The target is an ABM domain-containing protein from Bacteroidota, and the sequence used here may be just one domain of it. The binding site combines a helical surface with neighboring loops.

Target sequence: MEKKVDTRGTVMAMATYKAKPGNEAALMQLVEKHLPALRELGLATDKTNYVAQAKDGTIIEVFEWTSTSAISAAHQHPAISAIWEKMILIGEFPPISTLAETQRPFPGFAMIG

Starting design, a 78-residue minibinder: SEEEVVRRAIREGREIAEEYADDPMYAAALIAKLFEKLSERELERVVEILAQFESDEAARAVGRIAKVFLREKRRLSQ

The two are predicted to dock like this:
């Protein structure tokens, strides 16, 4: 009998948020609203999430989408897009690969929140 | 020139929206960088021009981001 590794159909997200100068607190407030809003809409699972910070101040949010289609639904939902629109004004979303920590095989980030 | 800046922002924005159609958040972040440096007048022109192409999904995506920045520029001028 041949066994294959099953996935559970959910998607791990690793989102990055970097505040423009002077907007660090405002961006954190938006990040804190983001996952609860997704969960209320059934777009993210209720599994434990992690919020951490890189040495350069970039916030890393790790959470679980309920499906690939939940990502698209979030993008089209007015409550979620309102949060993202505010984030775009006060912050940036650097690819996680730009963080210095990711240049080593065992990166670590300080937990926040 | 102002016209050249506007045309370049639109062209590059549509290219980003098309290339990253499957990653709308990343596309929006890249497009936002184009609009951060534009004046209120330049953003108004971008929105006006892109309104002419509402059947084009990429143009609509770029126009949405331009409107966010235009709204913010107008708010800050009050």
């Amino acid at each position: 009998m041949e066994k294959k590794v099953d996935t559970r159909g959910t998607v791990m997200a690793m989102a990055t948020y970097k505040a423009k100068p002077g907007n660090e607190a405002a961006l954190m407030q938006l990040v804190e609203k983001h996952l609860p809003a997704l969960r209320e809409l059934g777009l993210a699972t209720d599994k434990t999430n992690y919020v951490a910070q890189a040495k350069d101040g970039t916030i890393i949010e790790v959470f679980e989408w309920t499906s690939t289609s939940a990502i698209s639904a979030a993008h089209q939902h007015p409550a979620i897009s309102a949060i993202w629109e505010k984030m775009i004004l006060i912050g940036e979303f650097p690819p996680i690969s730009t963080l210095a920590e990711t240049q080593r095989p065992f990166p670590g980030f300080a937990m926040i929140g | 020139s102002e016209e050249e800046v506007v045309r370049r922002a639109i062209r590059e924005g549509r290219e980003i929206a098309e290339e990253y159609a499957d990653d709308p958040m990343y596309a929006a972040a890249l497009i936002a960088k184009l609009f951060e440096k534009l004046s209120e007048r330049e953003l108004e022109r971008v929105v006006e021009i892109l309104a002419q192409f509402e059947s084009d999904e990429a143009a609509r995506a770029v126009g949405r981001i331009a409107k966010v920045f235009l709204r913010e520029k107008r708010r800050l001028s009050q």

On the target, the site includes I71, H75, W84, E85, M87, I88 and L89 in helices, and K20, E92, F93 and P95 in loops. The binder faces it with helices 2 and 4. Every mutation below is in the binder, and each mutant is built on and compared with the incumbent, the best design so far. All structures and outcomes here are model predictions, untested by experiment.

What happens when P24Q and F69V are introduced together? P24, in helix 2, rests against target H75, while F69, in helix 4, lies on target I88 and L89. The mutant is inferior by the score, and it cannot be placed reliably on the target. Giving up the rigid proline or shrinking the aromatic side chain could each weaken the packing.

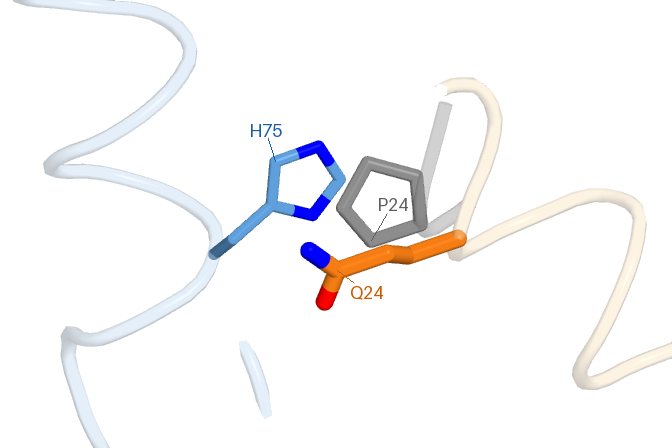
P24Q is shown near target H75, with the old side chain in gray, the new one in orange and target residues in blue. These views use one predicted model apiece and draw its polar contacts as dashes; some don't hold up in repeat predictions, and the text doesn't count them.

How do A29E and E72Y fare? A29, in helix 2, touches target F93, and E72, in helix 4, leans on target L89. The calculation strongly disfavors the pair and finds no dependable binding arrangement. A charged glutamate may fit poorly against the F93 ring, though the bulky tyrosine could also be responsible.

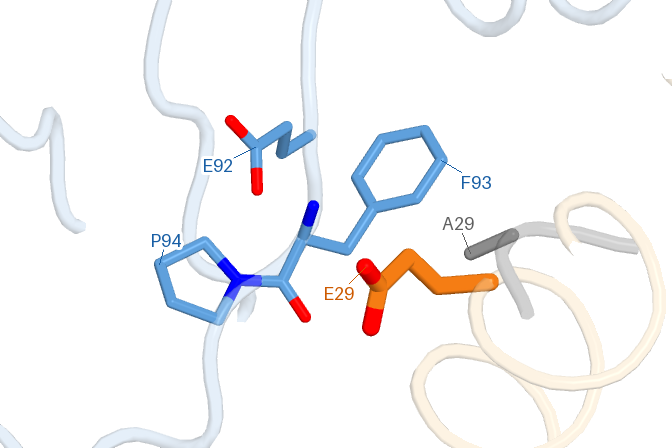
A29E is shown with target E92, F93 and P94.

What about A28M with A29G? A28 has no stable contact with the target, and its neighbor A29 sits against target F93. This mutant is predicted to bind far better and becomes the incumbent. M28 reaches target W84, E85 and I88, while G29 only grazes I88 and F93. Binder P24 gains target I71 and W84, and binder A32 meets target I88. Methionine plausibly fills a mostly hydrophobic space while glycine lets the helix settle closer, but their contributions cannot be separated.

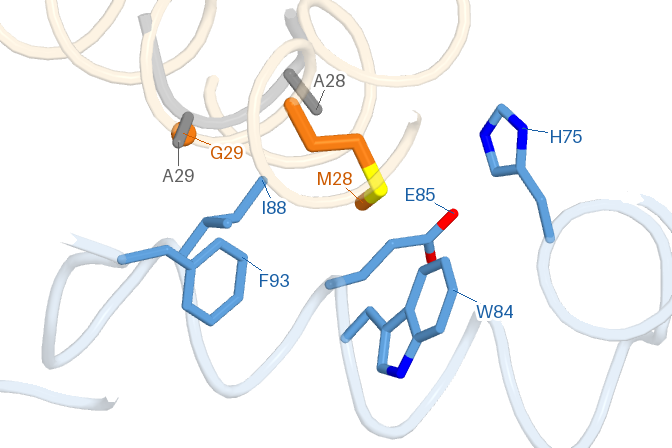
A28M and A29G are shown with target H75, W84, E85, I88 and F93.

What follows from M28L and V68D? M28 lies across target W84, E85 and I88, and V68, in helix 4, contacts target E85 and L89. The combination is predicted to be very damaging, leaving the binder's position uncertain. Aspartate would put a negative charge beside E85, and branched leucine may not fit where flexible methionine does.

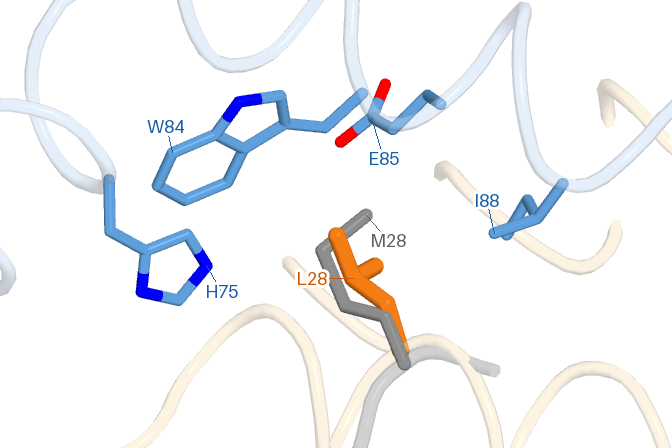
M28L is shown with target H75, W84, E85 and I88.

How does the design respond to M25L and K33N? Both lie in helix 2, where M25 touches target Y17, W84 and F93, and K33 forms a salt bridge with target E92. The mutant is superior by the score, so both mutations are carried forward. L25 keeps W84 and F93 but not Y17, N33 only brushes E92, and binder I65 now meets target I88. Leucine may sit more snugly against the aromatic rings, and the salt bridge appears dispensable.

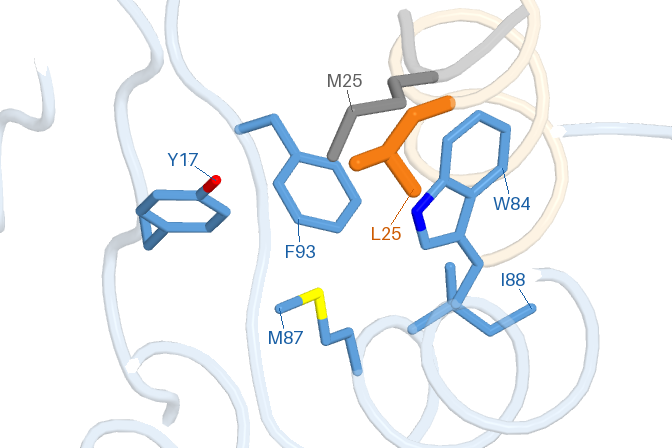
M25L is shown with target Y17, W84, M87, I88 and F93.

What is the effect of P24R plus F69P? P24 now nestles against target I71, H75 and W84, and F69 still covers target I88 and L89. The mutant is predicted to bind worse. R24 loses I71, P69 has no lasting contact, and binder I65 leaves target I88. Binder Y26, N33 and V68 gain contacts with target F93, K20 and I88 respectively, the N33 contact being a hydrogen bond. These apparently do not offset the lost packing, and proline may also strain helix 4.

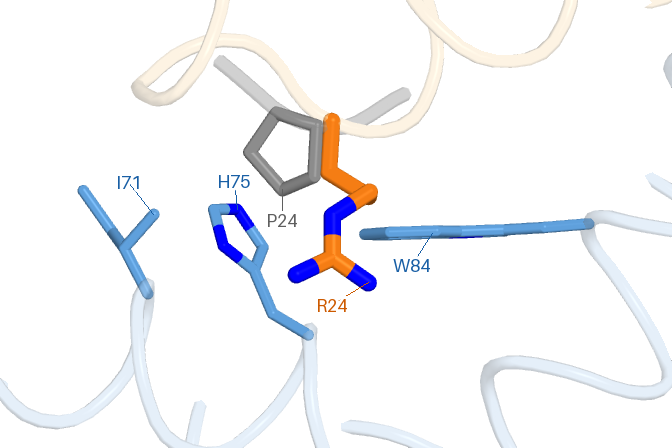
P24R is shown with target I71, H75 and W84.

Where do P24L and N33H lead? P24 contacts target I71, H75 and W84, whereas N33 hardly reaches target E92. The result is far inferior by the score. H33 lies against E92 and hydrogen bonds to it, but L24 retains only H75. Binder M28 also loses target E85, and binder I65 loses target I88. The new polar contact seems a poor exchange for close packing.

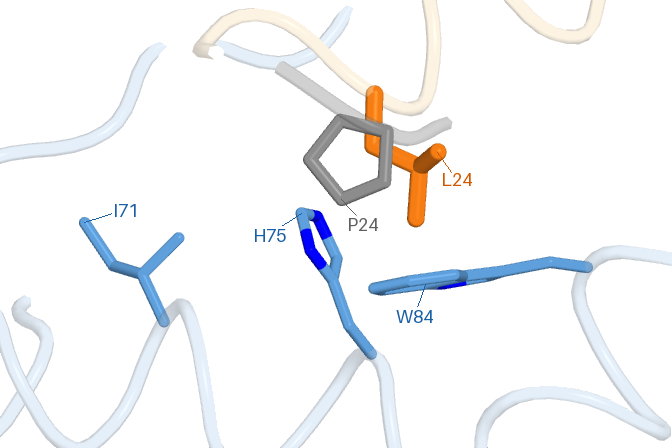
P24L is shown with target I71, H75 and W84.

What do A32D and F69Y do? A32, in helix 2, and F69 both touch target I88, and F69 also meets target L89. The pair is heavily disfavored by the calculation, with no trustworthy placement of the binder. Each mutation brings a polar group to a hydrophobic patch, where shedding its bound water would probably be costly.

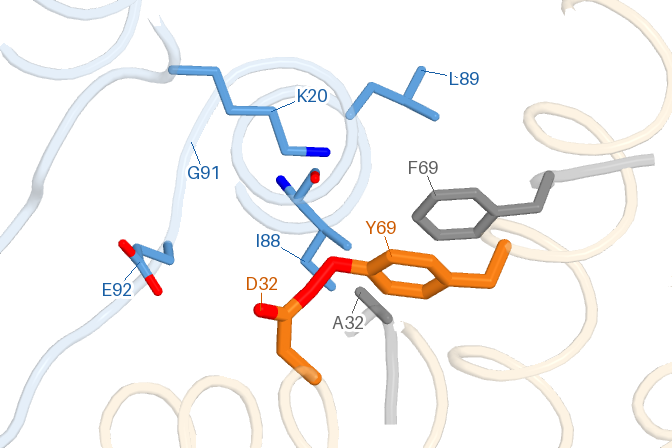
F69Y and A32D are shown with target K20, I88, L89, G91 and E92.

And if helix 4 receives I65L and F69L? I65 rests on target I88, and F69 on target I88 and L89. Predicted binding is much worse. Both leucines merely skim their partners, and binder A32 loses target I88. Since both replacements are hydrophobic, the patch likely demands a particular shape and reach as well.

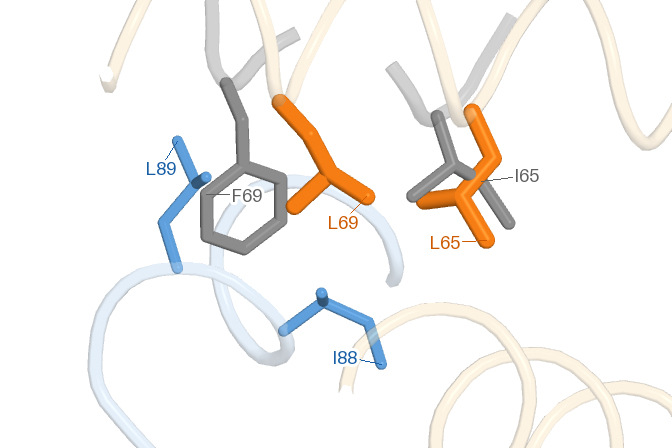
F69L and I65L are shown with target I88 and L89.

How does L25A behave alongside V68Y? L25 sits against target W84 and F93, and V68 against target E85 and L89. The change is predicted to be severely damaging, and no reliable complex emerges. Alanine may leave a gap beside the aromatic rings, while tyrosine may crowd a space suited to valine.

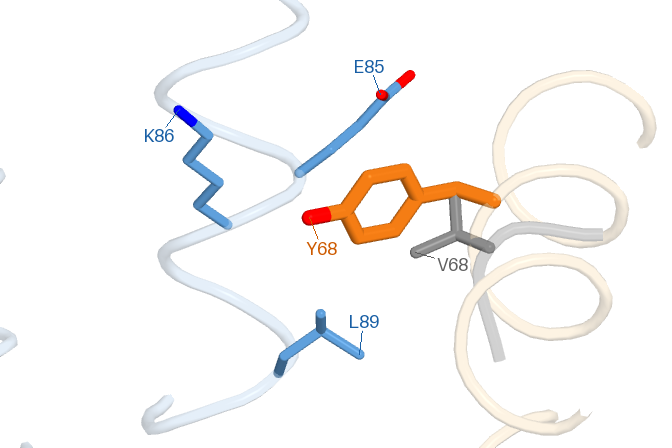
V68Y is shown with target E85, K86 and L89.

What comes of P24S and E72K? P24 touches target I71, H75 and W84, and E72 lies along target L89. The mutant is markedly inferior by the score. K72 still contacts L89, and S24 keeps H75 and W84 but loses I71. Serine offers less nonpolar surface than proline, which may matter, although an effect of the charge reversal cannot be excluded.

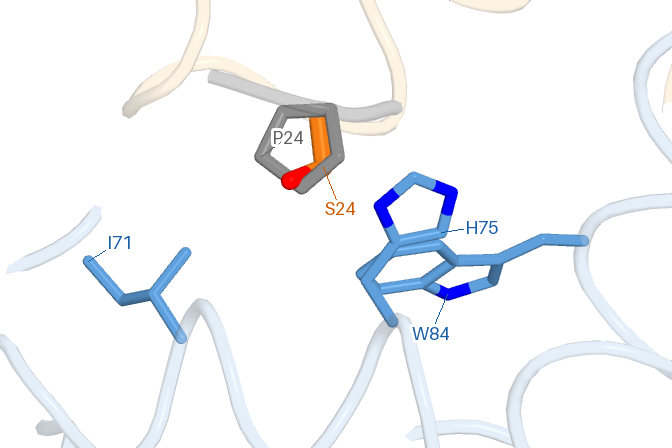
P24S is shown with target I71, H75 and W84.

What does the calculation make of L25Q with R64K? L25 contacts target W84 and F93, while R64, in helix 4, just brushes target H75. It strongly disfavors the mutant. K64 gains a hydrogen bond to target S81 and a salt bridge with target E85, and Q25 keeps the leucine's partners, but binder I65 loses target I88. A polar amide in this aromatic setting may cost more than the new bonds return.

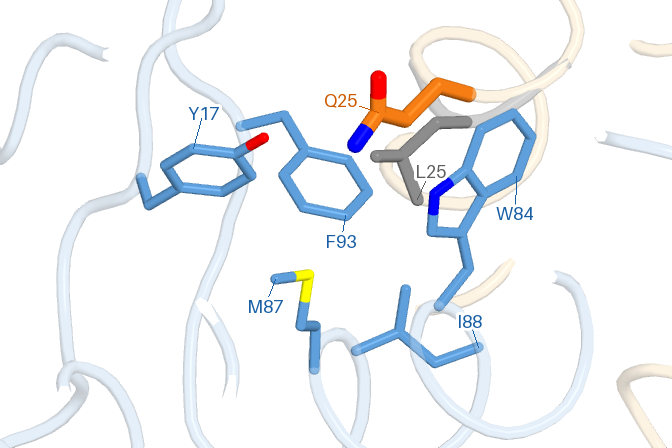
L25Q is shown with target Y17, W84, M87, I88 and F93.

What if M28E is paired with N33L? M28 spans target W84, E85 and I88, and N33 sits at the fringe of target E92. The mutant is predicted to bind much worse, and its position on the target is unresolved. Glutamate would plausibly be repelled by E85 and suit the nonpolar neighbors poorly, while the leucine's part is unknown.

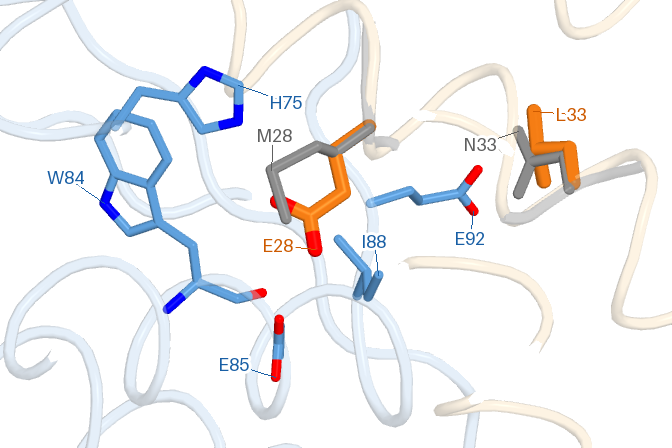
M28E and N33L are shown with target H75, W84, E85, I88 and E92, with the mutant overlaid on the incumbent's pose.

How does P24V perform with R64K? P24 lies against target I71, H75 and W84, and R64 lightly touches target H75. This pairing is predicted to be highly damaging. V24 keeps H75 and W84, and K64 makes no persistent contact. As with arginine, leucine and serine at position 24, I71 is lost, suggesting that proline's ring or backbone geometry matters.

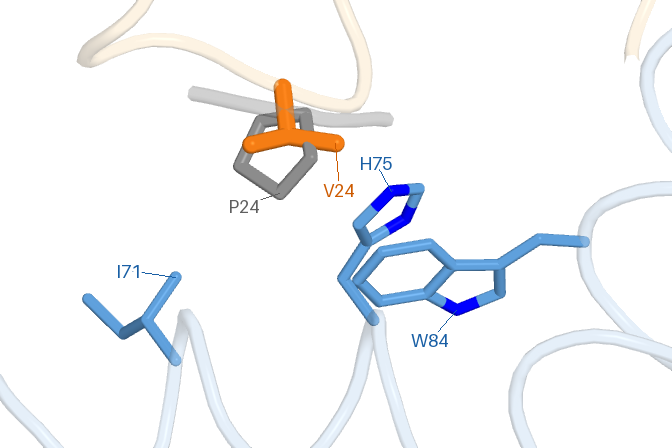
P24V is shown with target I71, H75 and W84.

What do M28A and G29A, which restore the starting alanines, bring about? M28 contacts target W84, E85 and I88, and G29 grazes target I88 and F93. The mutant is far inferior by the score. A29 regains its packing on F93, but A28 has no stable partner. Binder P24 loses target I71 and W84, and binder L25 loses target F93. The methionine and glycine together appear to help seat this whole stretch of helix 2.

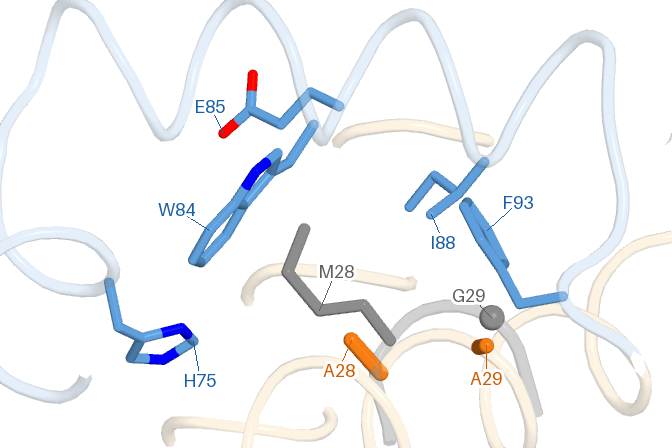
M28A and G29A are shown with target H75, W84, E85, I88 and F93.

How about M28E together with E36R? M28 rests on target W84, E85 and I88, while E36, in helix 2, lies against target K20 and forms a salt bridge with it. The calculation disfavors this mutant by a wide margin. E28 trades the methionine's packing for a hydrogen bond to target H75, and binder P24 loses target W84. R36 hydrogen bonds to the backbone of target I88 and G91 but brings positive charge against K20. Lost packing and repulsion probably outweigh these bonds and a salt bridge gained between binder R71 and target E85.

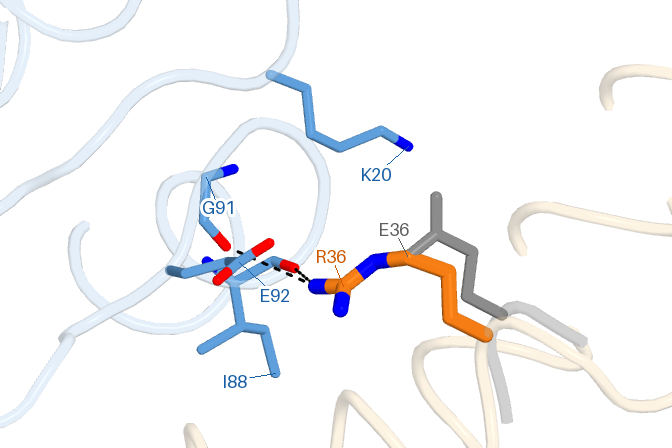
E36R is shown with target K20, I88, G91 and E92.

What results from A61D and R64K? Both are in helix 4, where A61 has no regular target contact and R64 skims target H75. The pair is predicted to be advantageous and joins the incumbent. D61 only just reaches H75, and K64 has no stable partner, so the contacts do not explain the gain. R64K also appeared in much poorer mutants, which hints that their accompanying mutations did the harm.

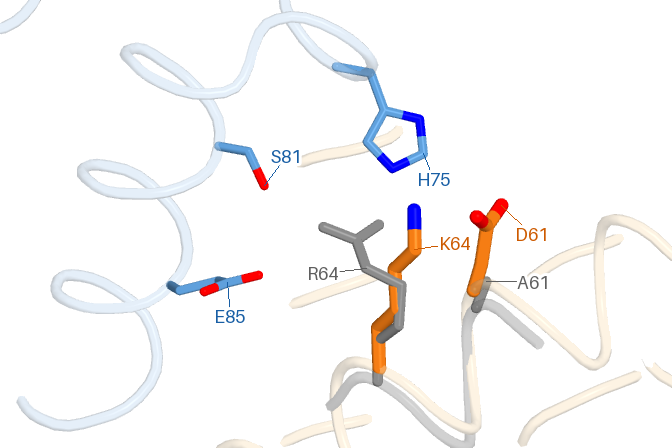
R64K and A61D are shown with target H75, S81 and E85.

The best design overall carries M25L, A28M, A29G, K33N, A61D and R64K. It is far superior to the starting design by the score, and its interface is modelled with confidence.

Final sequence: SEEEVVRRAIREGREIAEEYADDPLYAMGLIANLFEKLSERELERVVEILAQFESDEAARDVGKIAKVFLREKRRLSQ

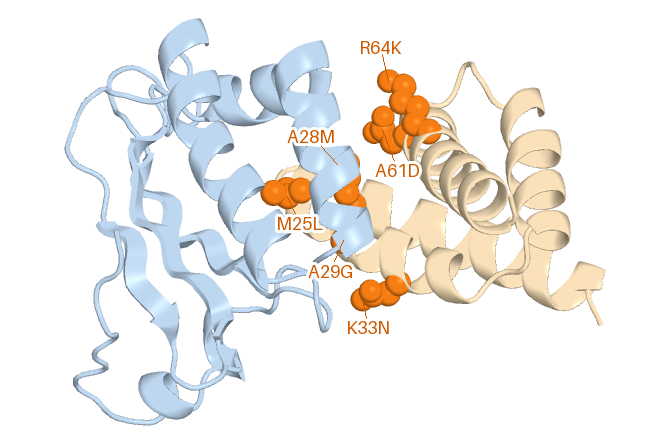
The whole final complex is shown with the target in pale blue, the binder in pale orange and side chains that differ from the start as orange spheres.

What, then, does this target want from a binder? The predictions favor closely fitted nonpolar side chains, though paired mutations leave each individual preference an inference. In binder helix 2, they favor proline at 24 against target I71, H75 and W84, leucine at 25 against target W84 and F93, and methionine at 28 across target W84, E85 and I88, with glycine beside it at 29. Binder A32 offers a small side chain to target I88, and binder Y26 rests on target P95.

In binder helix 4, they favor I65, compact V68 and aromatic F69 over the target's I88 and L89, with E72 alongside. At the rim, they favor keeping binder E36 opposite target K20, while a salt bridge to target E92 seems optional.

The predictions argue against replacing binder P24, placing charged or polar groups at binder positions 25, 28, 29, 32, 68 or 69, shrinking or enlarging the well-fitted side chains, and trading hydrophobic packing for extra hydrogen bonds or salt bridges.